Client: A phenylalanine sits in a loop at the binding site of my target, a cupin domain-containing protein from Paraburkholderia. I have a 93-residue minibinder designed against it.

The target sequence is: MTIEQVEVVSFGSVIVGSNEAQGIRHSLLSPASNKLLSLTHTTMEPGASAGEELYPMFCESQTAYVLKGKIRIQFSNKVVDLNAGDAITFPGREPHTYHNLDGSKSAELIWVMVPSVGR

The starting binder is: GLPIWAQFRIKDKDGNVSFNNGRLFSDEEEDEFKEAMREVVKKTPRKKLEKELKKRLKEFMKEKGKDDVEVEVAVGKNSSPLGLYFDDEDRVR

Consultant: That is the target's F58, near its Y55 and R93. All structures and binding effects here are computed, not measured. Each variant is compared with the template, meaning the best design so far, and edits are always in the binder.

Client: Binder E72, on the third strand, lies against target F58 and forms a salt bridge with R93. How does the E72D variant bind?

Consultant: It is predicted to bind more weakly than the template, and its placement is uncertain. Aspartate keeps the charge but is shorter, perhaps making both contacts harder to maintain.

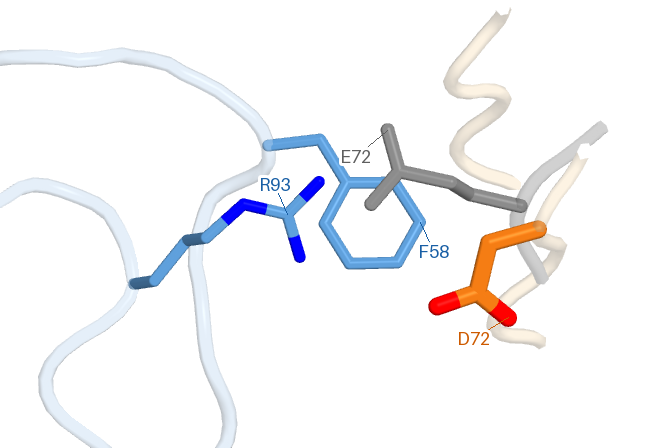
E72D beside target F58 and R93, with the old side chain gray, the new one orange and target residues blue. These views use one predicted model apiece and draw its polar contacts as dashes; the text follows the consensus of the predictions, so the two can differ.

Client: A74, on the same strand, rests against target P56 and F58. What do you predict for A74V?

Consultant: Probably weaker engagement, with no dependable model of the complex. Branched valine may crowd a spot that fits a methyl group.

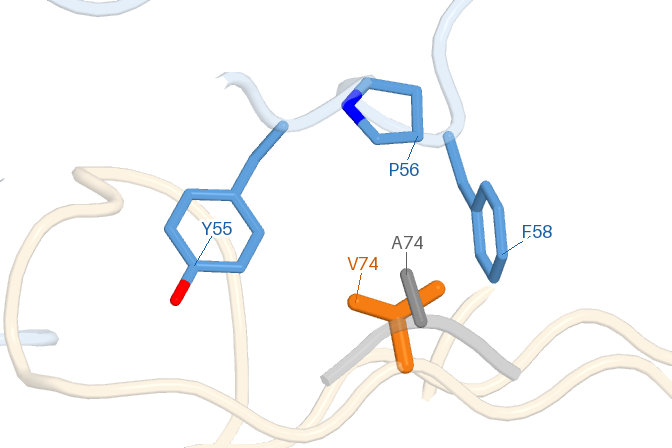
A74V with target Y55, P56 and F58.

Client: Loop residue S80 touches target Y55. Is the binder any worse after S80A?

Consultant: No, it is predicted to bind far better, and this becomes the template. A80 still touches Y55, and its backbone hydrogen-bonds to target H26. Binder S79 gains contacts with H26 and A50, and G1 a backbone bond to target Q22, though L82 leaves target G118. Shedding a hydroxyl, which is costly to bury, may let the loop settle.

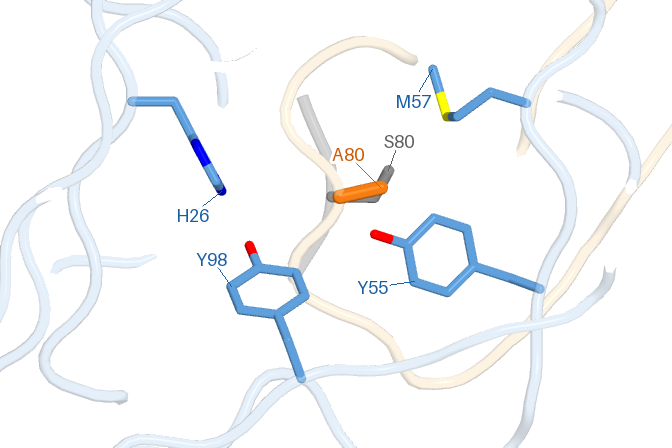
S80A with target H26, Y55, M57 and Y98.

Client: What's the verdict on L2S, F19S and P81V together? L2 touches target Q22; F19, on the second strand, covers F58, S116 and V117; and loop residue P81 nestles against H26, T40, W111 and M113.

Consultant: Unfavorable: much weaker predicted binding, with no reliable placement. The serines remove nonpolar surface and valine frees a constrained backbone, but no edit can be singled out.

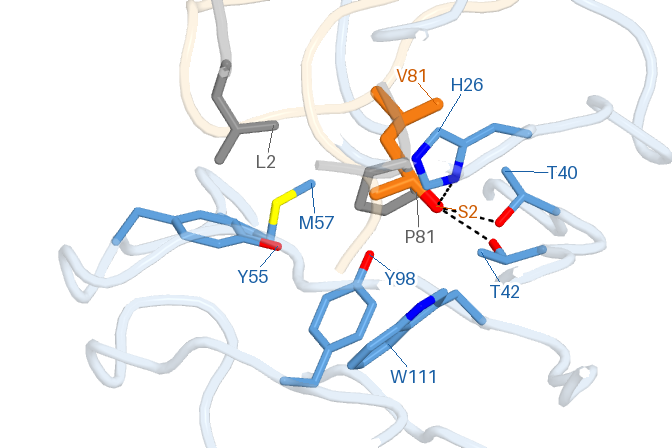
P81V and L2S, with target residues including H26, T40 and W111.

Client: Q7, on the first strand, hydrogen-bonds to the backbone of target P56 and F58 and lies along M57 and F58. How does Q7N compare?

Consultant: It binds more weakly in the prediction. N7 keeps only the F58 contact, although binder N21 now meets target R119. The shorter amide seems to fall short of the backbone in this template.

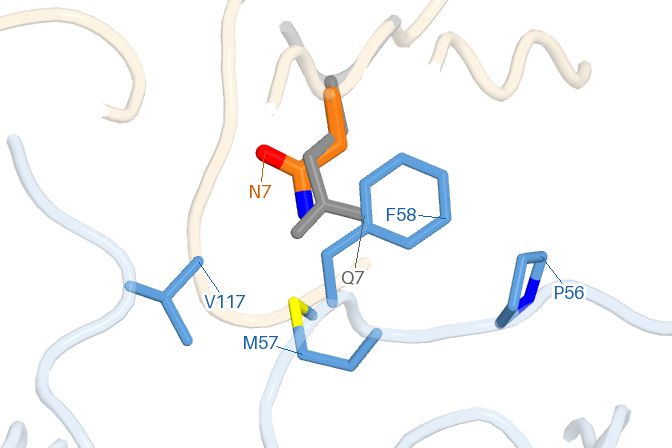
Q7N with target P56, M57, F58 and V117.

Client: P3, also on the first strand, just grazes target Q22. What should P3L do?

Consultant: Probably nothing to engagement, so the template stays. L3 brushes target S18 and N19, and binder G1 loses its bond to Q22. The position looks too peripheral to matter much.

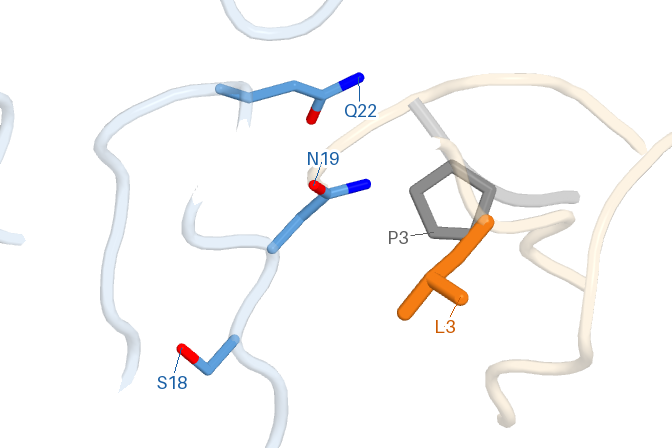
P3L with target S18, N19 and Q22.

Client: Take P3V, F19Y and E72D together. P3 grazes target Q22, F19 covers F58, S116 and V117, and E72 meets F58 and R93. Is this a worse binder?

Consultant: Yes, it is predicted to be far worse. V3 skims target S18, while Y19 shifts onto F58, C59, E60 and P115, hydrogen-bonding to E60. D72 retains both contacts here, but the binder lets go of target Q22. E72D already hurt alone, and the shifted ring may add to that.

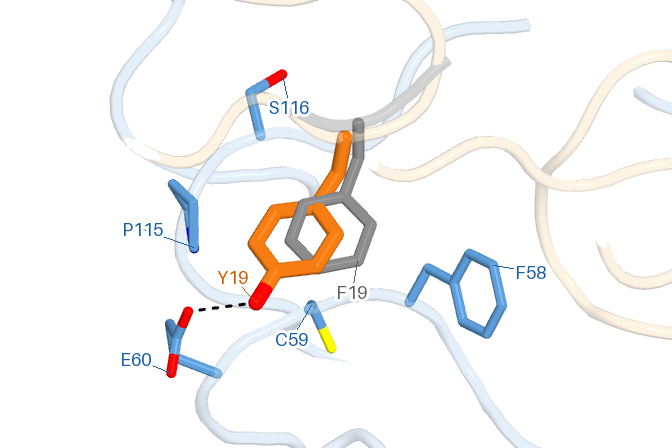
F19Y with target F58, C59, E60, P115 and S116, the old binder laid onto the new pose.

Client: What's the verdict on P81W, at the proline against target H26, T40, W111 and M113?

Consultant: Strongly unfavorable: predicted binding falls and the docking is uncertain. Tryptophan probably overfills the pocket, and it gives up proline's rigidity.

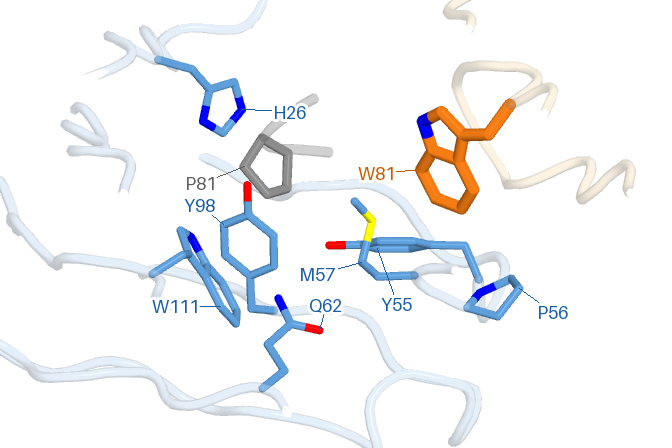
P81W with target residues including H26, Y55 and W111, the variant laid onto the earlier design's pose.

Client: How does E72K bind, replacing the glutamate beside target F58 and R93?

Consultant: Far more weakly than the template, by prediction, with no trustworthy arrangement. Lysine would face the positive R93, with binder R9 already nearby, so repulsion probably replaces the salt bridge.

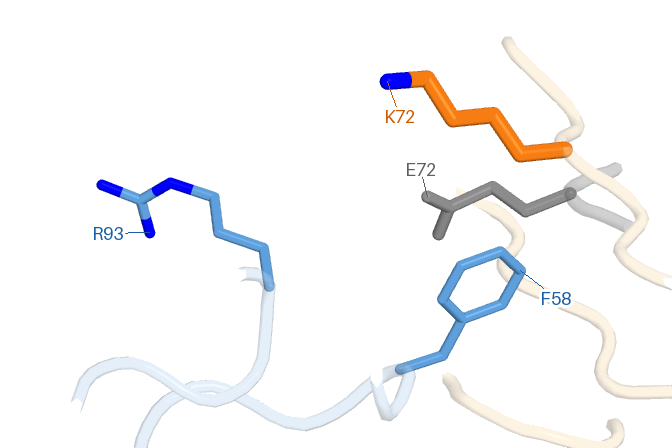
E72K with target F58 and R93.

Client: Loop residue N78 hydrogen-bonds to the backbone of target A50 and E53 and touches Y55. What do you expect from N78H?

Consultant: Probably weaker engagement. H78 keeps Y55 but loses the hydrogen bonds, and binder S79 gives up contacts with target H26 and A50. A ring apparently cannot reproduce the small amide's geometry.

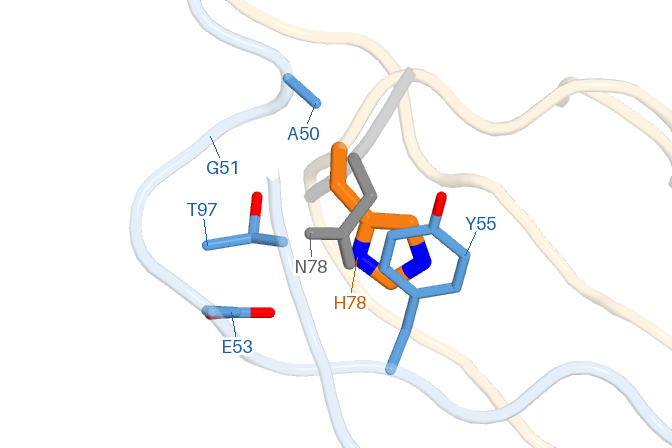
N78H with target A50, G51, E53, Y55 and T97.

Client: L2, near the binder's N-terminus, leans on target Q22. Is binding worse after L2V?

Consultant: No, it is predicted to be about the same, and the template stands. V2 still touches Q22, though binder G1 loses its bond there. A smaller nonpolar group seems enough at this edge.

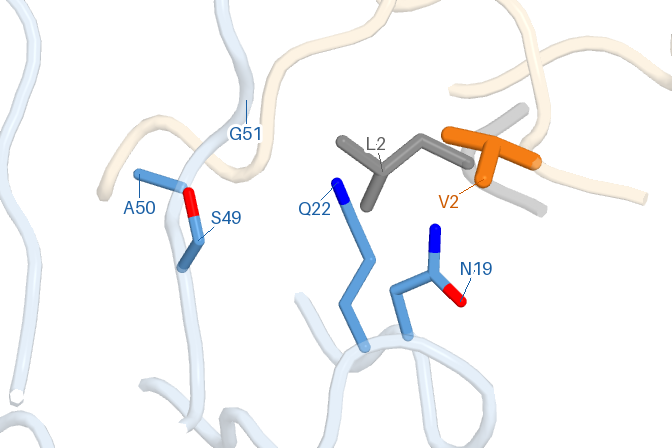
L2V with target residues including N19, Q22 and A50.

Client: What about G1E, Q7D and P81R together? G1's backbone bonds to target Q22, Q7 grips the P56 to F58 stretch, and P81 occupies the pocket by W111 and M113.

Consultant: The predicted verdict is unfavorable: far weaker binding, with no convincing complex. Aspartate cannot donate hydrogen bonds as glutamine does, and arginine brings bulk and charge to a largely nonpolar pocket. Either could contribute, as could G1E.

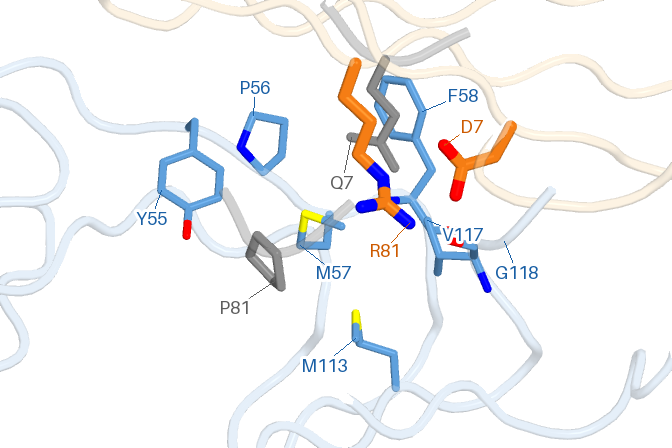
P81R and Q7D with target residues including P56, F58 and M113, the variant laid onto the earlier design's pose.

Client: How does N78M compare, replacing the asparagine that touches target Y55 and bonds to A50 and E53?

Consultant: It is expected to bind more weakly. M78 keeps only Y55, and binder S79 again loses contacts, although L82 gains some with target V16 and M57. Both substitutions suggest that the amide's hydrogen bonds position this loop.

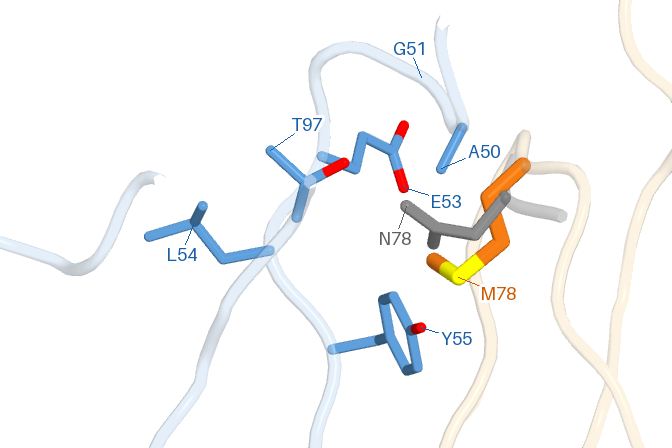
N78M with target residues including A50, E53 and Y55.

Client: L82, in that loop, touches target V16, T40, M113 and V117. What do you predict for L82M?

Consultant: Probably stronger engagement, making this the new template. M82 keeps M113 and V117 and trades V16 and T40 for L28, G118 and R119, while binder P81 leaves target H26. The longer, flexible side chain may follow this surface better than branched leucine.

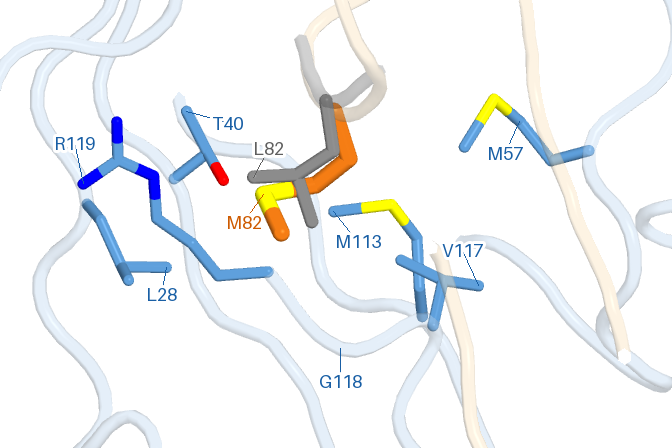
L82M with target residues including L28, M113, V117 and R119.

Client: Now combine P3L, Q7N and F19N. P3 currently touches the target's N19, Q7 holds P56 to F58, and F19 covers F58 and S116 to G118. Is the result worse?

Consultant: No, it is predicted to bind better, and all three edits enter the template. L3 grazes target S18, and N7 bonds to the F58 backbone. Binder N19 hydrogen-bonds to the backbone of target F58, S116 and G118 and touches V117. Binder N20 gains target G118 and W5 gains M57, while K77 loses its bond to E53.

A network of backbone bonds plausibly outweighs the lost ring. On an earlier template P3L was neutral and Q7N harmful, which makes F19N a tempting explanation, but no variant isolates it.

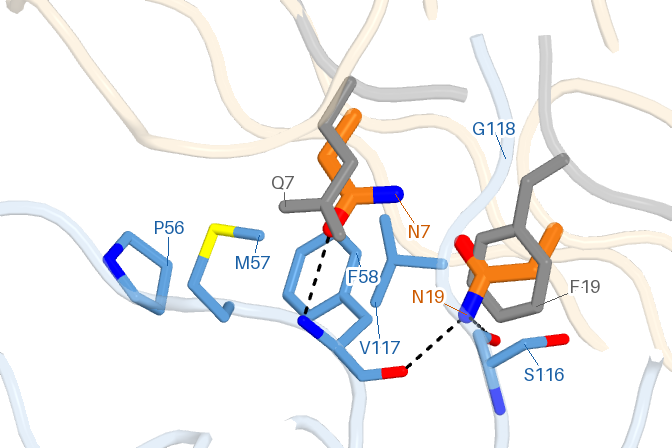
F19N and Q7N with target residues including F58, S116, V117 and G118.

Client: What's the verdict on A74M, at the alanine against target P56 and F58?

Consultant: Unfavorable: far weaker predicted binding. M74 touches the same residues, but binder N7 and N19 lose their bonds to target F58 and S116 respectively, and W5 leaves M57. Despite gains elsewhere, the extra bulk seems to wedge the surfaces apart, consistent with the valine result.

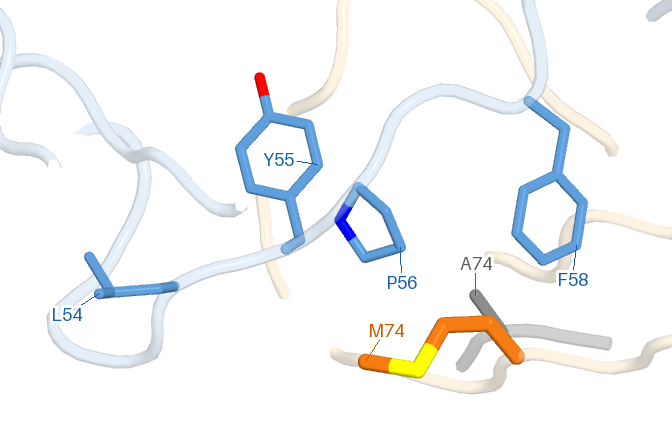
A74M with target L54, Y55, P56 and F58.

Client: Consider E72D, G83D and Y85F together. E72 meets target F58 and R93, loop residue G83 shares a backbone bond with G118, and Y85, on the fourth strand, lies on V16 and G17. How does that variant bind?

Consultant: Far more weakly than the template in the prediction, and its position is unresolved. E72D is a known suspect, and aspartate may strain a turn suited to glycine, but the effects cannot be separated.

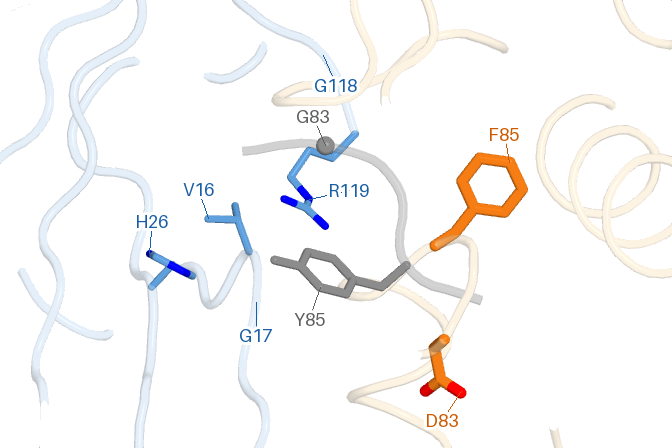
Y85F and G83D with target V16, G17, H26, G118 and R119.

Client: A80 touches target Y55 and bonds through its backbone to H26. What follows from A80P?

Consultant: Probably much weaker engagement. P80 retains both contacts, so nothing local explains it. Further away, binder W5, N7 and N21 lose contacts with target M57, F58 and R119 respectively; a stiffer loop may tilt the binder.

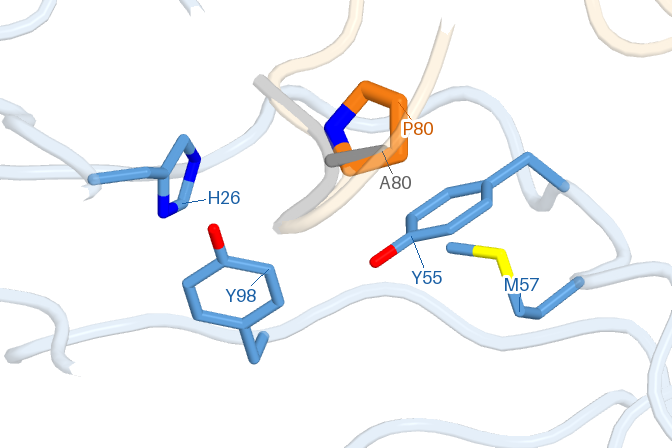
A80P with target H26, Y55, M57 and Y98.

Client: Which design comes out best overall?

Consultant: The one carrying P3L, Q7N, F19N, S80A and L82M. It is predicted to bind far better than the start, and its modelled interface is confident.

Its sequence is: GLLIWANFRIKDKDGNVSNNNGRLFSDEEEDEFKEAMREVVKKTPRKKLEKELKKRLKEFMKEKGKDDVEVEVAVGKNSAPMGLYFDDEDRVR

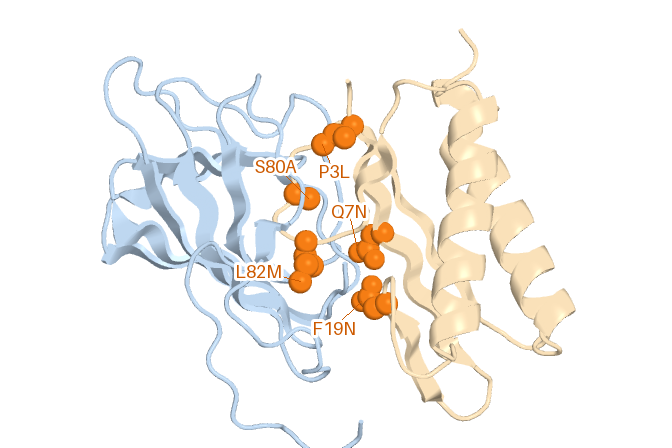
The final complex, with the target pale blue, the binder pale orange and side chains that differ from the start as orange spheres.

Client: So what does this target want from a binder?

Consultant: The predictions favor a close fit in two areas. Around target F58, they favor glutamate at binder position 72 to pair with R93, and a small alanine at 74, with W5 lying on target Y55 and M57. Asparagines at 7 and 19 bond to exposed target backbone, though they are supported only in combination.

In the binder's loop, they favor asparagine at 78 for the backbone of target A50 and E53, alanine at 80 against Y55, proline at 81 by W111 and M113, and methionine at 82 reaching toward L28 and V117. Positions 2 and 3 tolerate the nonpolar swaps tried singly.

The things to avoid, on these predictions, are a shorter or positive side chain at 72, added bulk at 74 or 81, loss of the amide at 78, and serine or proline at 80.